Scientist: The target is the RNA-binding protein KhpA from Clostridia: MADLNKLLTDISRSIVDDPDGVTVTEISNENGTVCFELNVSENDVGKVIGRHGRIAKAIRMVMKAAASTEGKRVSVDIR

The starting antibody Fv, numbered sequentially along each chain, is: VH: QVQLVQSGAEVRKPGASVKVSCKASGDTFSSSRYSWVRQAPGQGLEWMGSIAPTVGRTAYAQKFQGRVTITADESTSTAYMELSSLRSEDTAIYYCARKKLKPFDTDSWGKGTLVTVSS VL: DIQMTQSPSTLSASIGDRVTITCRASEGVLYLLAWYQQKPGKAPKLLIYKGSDLQSGAPSRFSGSGSGTDFTLTISSLQPDDFATYYCQQYFDGVWTFGGGTKLEIK

Backbone model:
Amino acid sequence: MADLNKLLTDISRSIVDDPDGVTVTEISNENGTVCFELNVSENDVGKVIGRHGRIAKAIRMVMKAAASTEGKRVSVDIR
Amino acid sequence: QVQLVQSGAEVRKPGASVKVSCKASGDTFSSSRYSWVRQAPGQGLEWMGSIAPTVGRTAYAQKFQGRVTITADESTSTAYMELSSLRSEDTAIYYCARKKLKPFDTDSWGKGTLVTVSS
Amino acid sequence: DIQMTQSPSTLSASIGDRVTITCRASEGVLYLLAWYQQKPGKAPKLLIYKGSDLQSGAPSRFSGSGSGTDFTLTISSLQPDDFATYYCQQYFDGVWTFGGGTKLEIK
Repeated sequence: MADLNKLLTDISRSIVDDPDGVTVTEISNENGTVCFELNVSENDVGKVIGRHGRIAKAIRMVMKAAASTEGKRVSVDIR
Repeated sequence: QVQLVQSGAEVRKPGASVKVSCKASGDTFSSSRYSWVRQAPGQGLEWMGSIAPTVGRTAYAQKFQGRVTITADESTSTAYMELSSLRSEDTAIYYCARKKLKPFDTDSWGKGTLVTVSS
Repeated sequence: DIQMTQSPSTLSASIGDRVTITCRASEGVLYLLAWYQQKPGKAPKLLIYKGSDLQSGAPSRFSGSGSGTDFTLTISSLQPDDFATYYCQQYFDGVWTFGGGTKLEIK
């Protein structure tokens, strides 16, 4: 069983300049949908979004795949 | 709070290299991102590159890619910028600037290092 | 690299005037834009970050607005101390580019 919080945390820490600034908070878990808030240091926001949003999209796609193996949906709000 | 102390003024001939240091005193060196910004006489600010010492990750402006090398030494809390193949157009004040990554969004600048490139 | 186009390059204004300086990014940078003030012979000083957040210690007459590609710095009532050159800087991706600067001259 995948730990979705740990997965998002580990991916994010690998991308940013300040791994200790990464926090993942579960803000809701209802009706089979888990919603996370991802916080990173301000100077890392652009790194997790990526130009044209491509990094954020890739993160969300990986999280979606991992969640679906457990019959769940996931959303990621990047702050 | 962090104070950034830069090395002294340098004079170089065209074709040489120069290495400028920026020593951070105070808080934490590794929880910050250090940028190098230069300003030629009468000109604007020009971002050259940066390093995040915790992960050793660098970024360089395309204009300086291949000529600039930015490094950090955590044991001495010092960032370095080395610019090679100097030309007269590289005459400028070179600033180091620190942006703290957490918990505050603070910004500190060194006083600058004058690098003069002359024949 | 994301290019920042800043205008005007020079601005003359009287004490008490409201002045506006603009920056345009070649690509969207969200809110990740800073404004700096630089006086002759000194290092730049941060005024605004996150597009609109006032740096601690900066005068409240300075304000920033905008997101995406278009950003504005406003000084609501110009003071003698505001004579300086102002720069925007995007910090969205790994390469943090400056605008060309605006020299603000007090009449």

Colleague: All structures and outcomes here are model predictions, untested by experiment.

Scientist: Take heavy K to T at position 102 and light L to D at 32. K102 has no stable contact, and L32 rests against target V45. Should this design bind worse than the starting one?

Colleague: Yes, it is predicted to bind far worse, with no reliable pose. A charge beside hydrophobic V45 may be costly, though either replacement could be responsible.

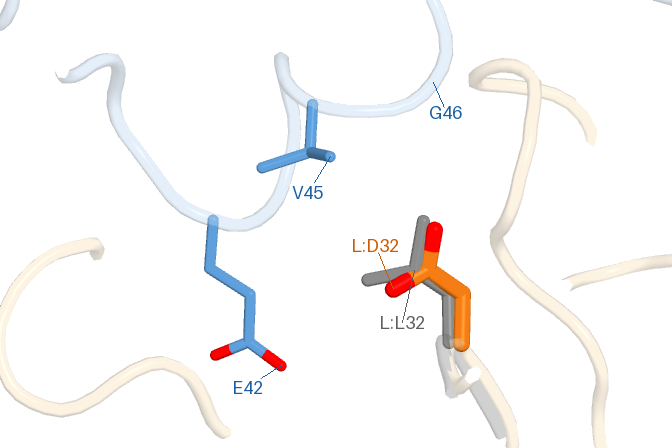
Light L to D at 32, overlaid on the earlier pose near target E42, V45 and G46, with old side chains gray, new ones orange and target residues blue. Throughout, dashed lines are the polar contacts of just the one model drawn; the discussion ignores those that don't recur across predictions.

Scientist: Would heavy R to E at 57 and L to F at 101 strengthen the grip? R57 forms a salt bridge with target D17 and hydrogen-bonds to V16's backbone, though it lies near positive K47. L101 touches target D18, and its backbone hydrogen-bonds to S41.

Colleague: No, the predicted grip weakens sharply, and no convincing complex forms. Glutamate probably repels D17, and phenylalanine may crowd its site.

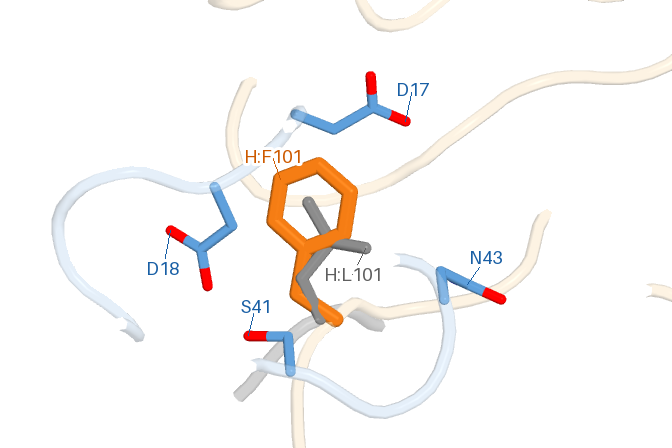
Heavy L to F at 101, with target D17, D18, S41 and N43.

Scientist: What is the expected effect of heavy R to H at that same position 57, with D to N at 105, which makes no lasting contact?

Colleague: Essentially none. H57 hydrogen-bonds to target D17 and V16's backbone, while N105 stays uninvolved. Hydrogen bonding seems able to substitute for the salt bridge.

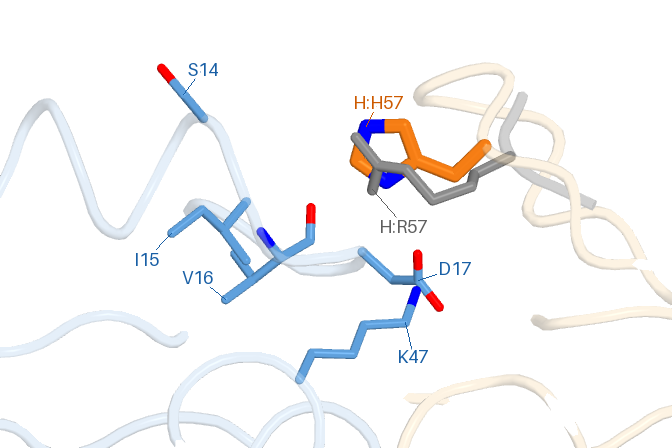
Heavy R to H at 57, with target V16, D17 and K47.

Scientist: With light Y to L at 91 and F to L at 92, would it lose grip? Y91 touches and hydrogen-bonds to target E42, and F92 covers G46, I49, G50 and R51.

Colleague: No, the modelled grip stays about the same. L91 lets go, and L92 keeps only G46 and R51. New contacts from the heavy CDR3 loop to target S41, E42 and N43 may compensate.

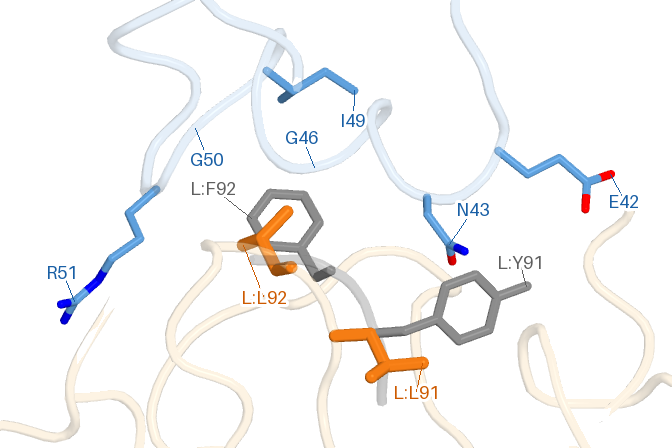
Light Y to L at 91 and F to L at 92, with target E42, G46, I49 and R51.

Scientist: Can I order heavy R to G at 33 and R to S at 57 without losing binding? Both arginines form salt bridges with target D17.

Colleague: Yes, predicted binding holds steady. G33 makes no stable contact, but S57 hydrogen-bonds to D17, suggesting that a neutral polar partner can suffice.

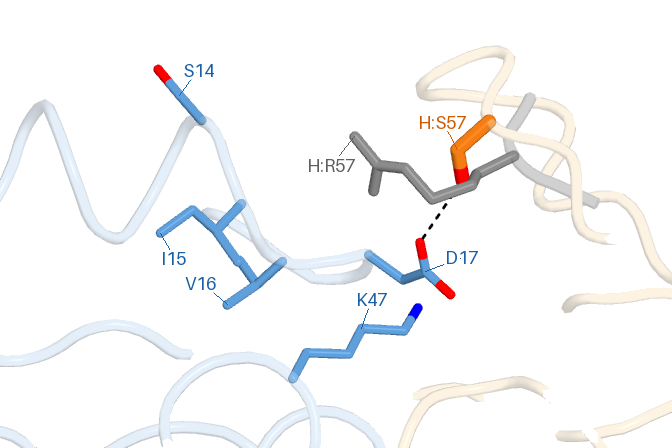
Heavy R to S at 57, with target V16, D17 and K47.

Scientist: Should light Y to I at 31 and F to K at 92 bind worse than the running best? Y31 grazes target V45 and R79, and F92 covers the patch from G46 to R51.

Colleague: Yes, far worse by prediction, with no trustworthy pose. Lysine plausibly suits that patch poorly, offering less hydrophobic surface and a like charge beside R51, but I31 may contribute.

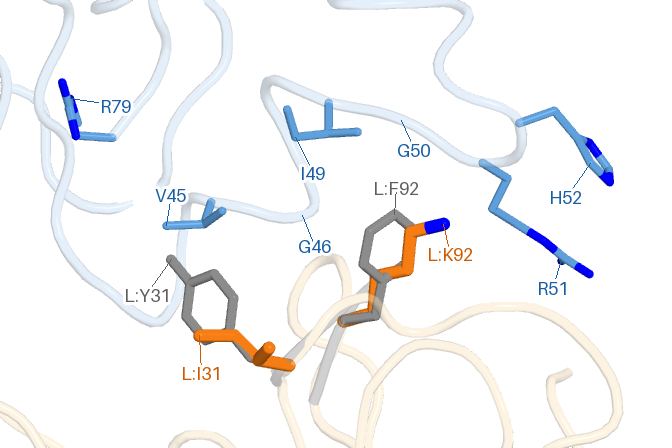
Light Y to I at 31 and F to K at 92, overlaid on the earlier pose near target V45, I49, R51 and R79.

Scientist: Would heavy R to L at 57 and light L to I at 32 strengthen the grip? The old residues engage target V16 and D17, and V45, respectively.

Colleague: No, the computed grip is much weaker and the pose uncertain. Unlike arginine, histidine or serine, leucine cannot donate a side-chain hydrogen bond to D17. That is a likely cause, though isoleucine's branching may also fit badly.

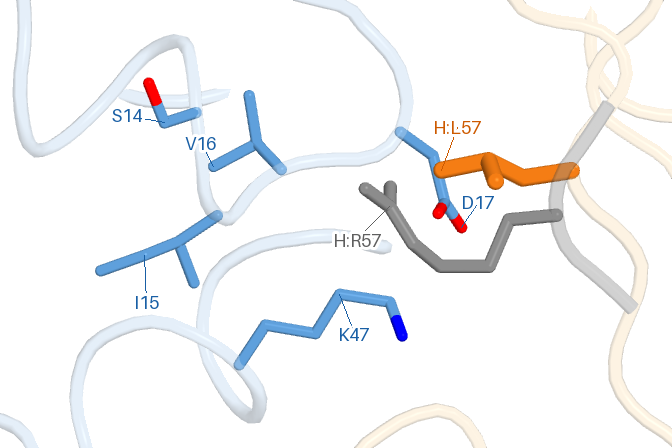
Heavy R to L at 57, with target V16, D17 and K47.

Scientist: What should I expect from light L to M at 32 and D to T at 53? L32 touches target V45, and D53 has no stable contact.

Colleague: They are expected to enhance binding, so this becomes the running best. M32 lies against target N43, and T53 stays uninvolved. Light K50 gains a salt bridge to target E42 and heavy F104 meets N43, while light Y91 and W96 lose their contacts. Flexible methionine may allow this resettling, or removing D53's charge may free K50.

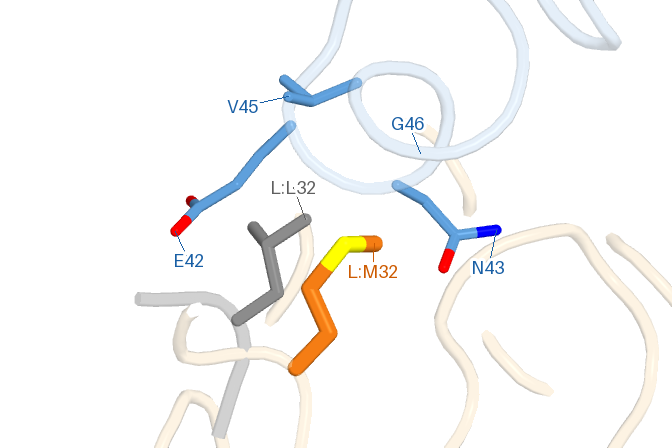
Light L to M at 32, with target E42, N43 and V45.

Scientist: Would it lose grip with heavy K to I at 102 and light D to S at 93? K102 brushes target D18, D20, G21 and S41, and D93 brushes G46, K47 and R51.

Colleague: Yes, the predicted grip loosens greatly, so both are dropped. Neither new residue holds a contact, and light K50's salt bridge disappears, despite some contacts gained elsewhere. The old charges may have complemented the target's from a distance.

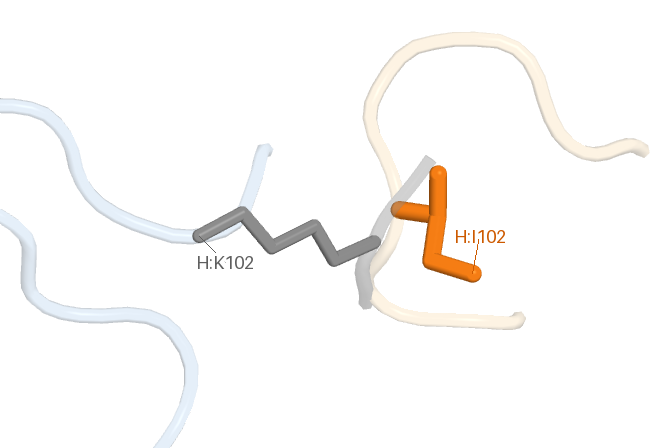
Heavy K to I at 102, with the earlier binder overlaid on the new pose.

Scientist: Can I safely order heavy V to S at 55 and T to L at 106? V55 leans on target P19, and T106 has no lasting contact.

Colleague: Yes, binding should hold steady in the model. Neither new residue engages the target, so the P19 contact appears dispensable.

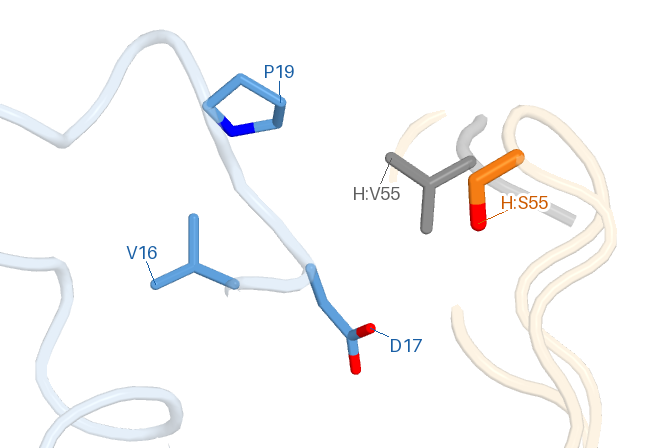
Heavy V to S at 55, with target V16, D17 and P19.

Scientist: Should heavy V to N at 55 with light D to P at 93 bind worse than the running best? Those give up the P19 contact and the slight touches around target K47.

Colleague: Yes, the prediction is far worse, without a dependable pose. Proline may distort the loop carrying light F92, although asparagine could also be at fault.

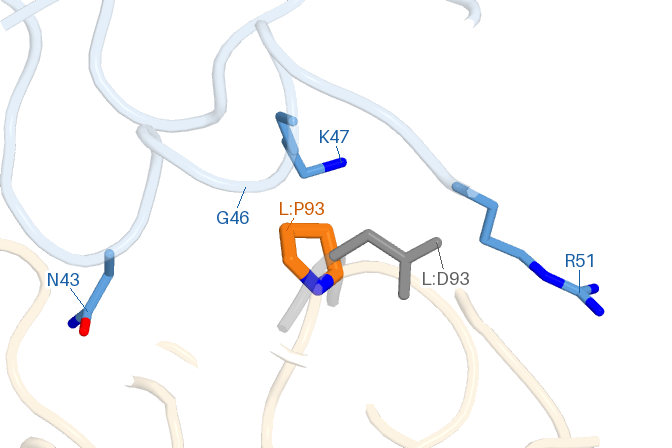
Light D to P at 93, with target G46, K47 and R51.

Scientist: Would heavy V to R at 55, beside target P19, and light F to L at 92, over G46 to R51, strengthen the grip?

Colleague: No, predicted binding falls steeply, and no clear pose emerges. L92 is tolerated in the earlier design with L91, which casts suspicion on bulky R55, but the backgrounds differ.

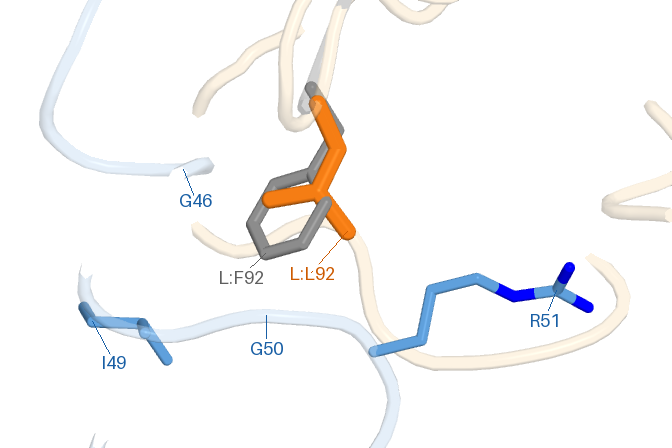
Light F to L at 92, with target G46, I49, G50 and R51.

Scientist: What is the expected effect of heavy R to K at 33 and A to V at 52? R33 pairs with target D17 but lies near K47, and A52 touches D17.

Colleague: Binding is expected to improve, making this the running best. K33 keeps the salt bridge without the close approach to K47, V52 still touches D17, and light I2 reaches target R51. Less repulsion or snugger packing could explain the gain.

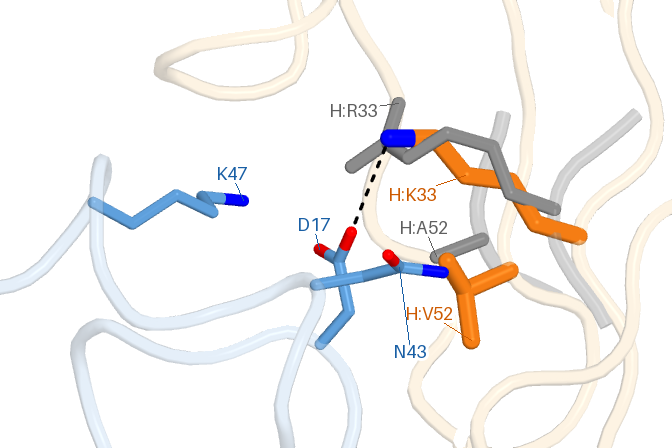
Heavy R to K at 33 and A to V at 52, with target D17, N43 and K47.

Scientist: Would it lose grip with heavy P to G at 103 and F to G at 104? P103 has no stable contact, and F104 rests on target N43.

Colleague: No, its predicted grip tightens, and both carry forward. G103 skims target E42 and N43, while G104's backbone hydrogen-bonds to E42. The smaller, more flexible residues probably let the backbone approach.

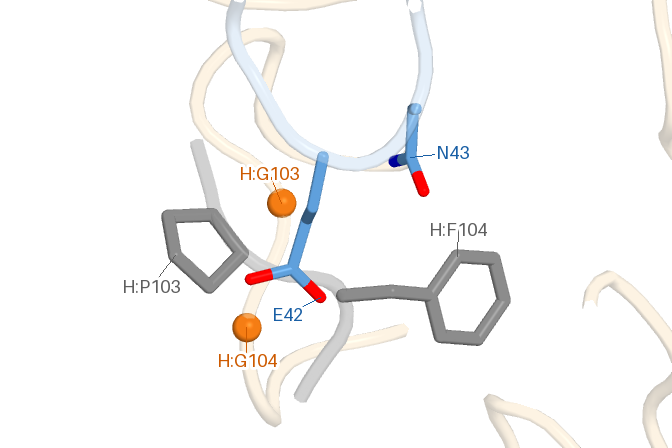
Heavy P to G at 103 and F to G at 104, with target E42 and N43.

Scientist: Can I order light L to I at 30 and G to A at 51 without losing binding? L30 grazes target V45 and I49, and G51 has no lasting contact.

Colleague: Yes, predicted binding holds steady, leaving the running best unchanged. I30 makes the same faint contacts and A51 stays uninvolved, as might be expected for modest changes at the periphery.

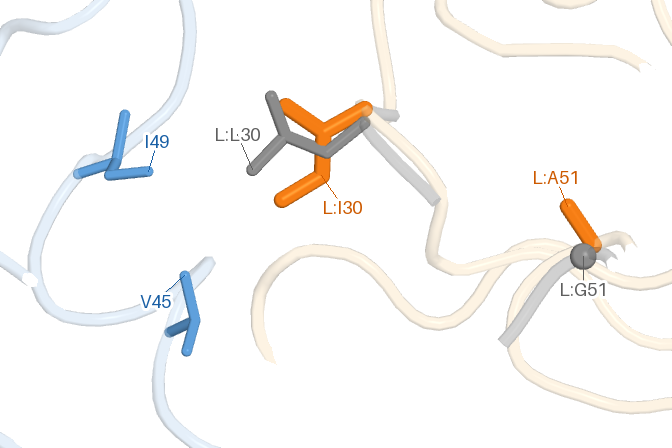
Light L to I at 30 and G to A at 51, with target V45 and I49.

Scientist: Which design is best overall?

Colleague: The one combining heavy K33, V52, G103 and G104 with light M32 and T53. It has a confidently modelled interface and is predicted to bind far better than the start: VH: QVQLVQSGAEVRKPGASVKVSCKASGDTFSSSKYSWVRQAPGQGLEWMGSIVPTVGRTAYAQKFQGRVTITADESTSTAYMELSSLRSEDTAIYYCARKKLKGGDTDSWGKGTLVTVSS VL: DIQMTQSPSTLSASIGDRVTITCRASEGVLYMLAWYQQKPGKAPKLLIYKGSTLQSGAPSRFSGSGSGTDFTLTISSLQPDDFATYYCQQYFDGVWTFGGGTKLEIK

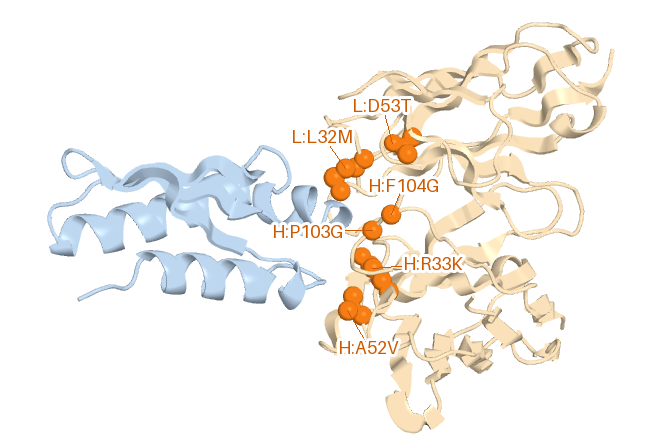
The final complex, with the target pale blue, the binder pale orange and changed side chains as orange spheres.

Scientist: What does this target want from a binder?

Colleague: The predictions favor surrounding target D17 with lysine at heavy 33, a hydrogen-bond donor at 57, and hydrophobic packing from V52 and L101. Target E42 suits light K50 and the backbone of a glycine-bearing heavy CDR3, while flexible light M32 fits against N43. The patch from target G46 to R51 favors a large hydrophobic residue at light 92, with light E27 pairing with R51 and hydrogen-bonding to H52.

They argue against acidic or purely hydrophobic residues at heavy 57, arginine at heavy 55, aspartate or isoleucine at light 32, lysine at light 92, and replacing heavy K102 or light D93. Since the replacements come in pairs, each single-position preference remains an inference.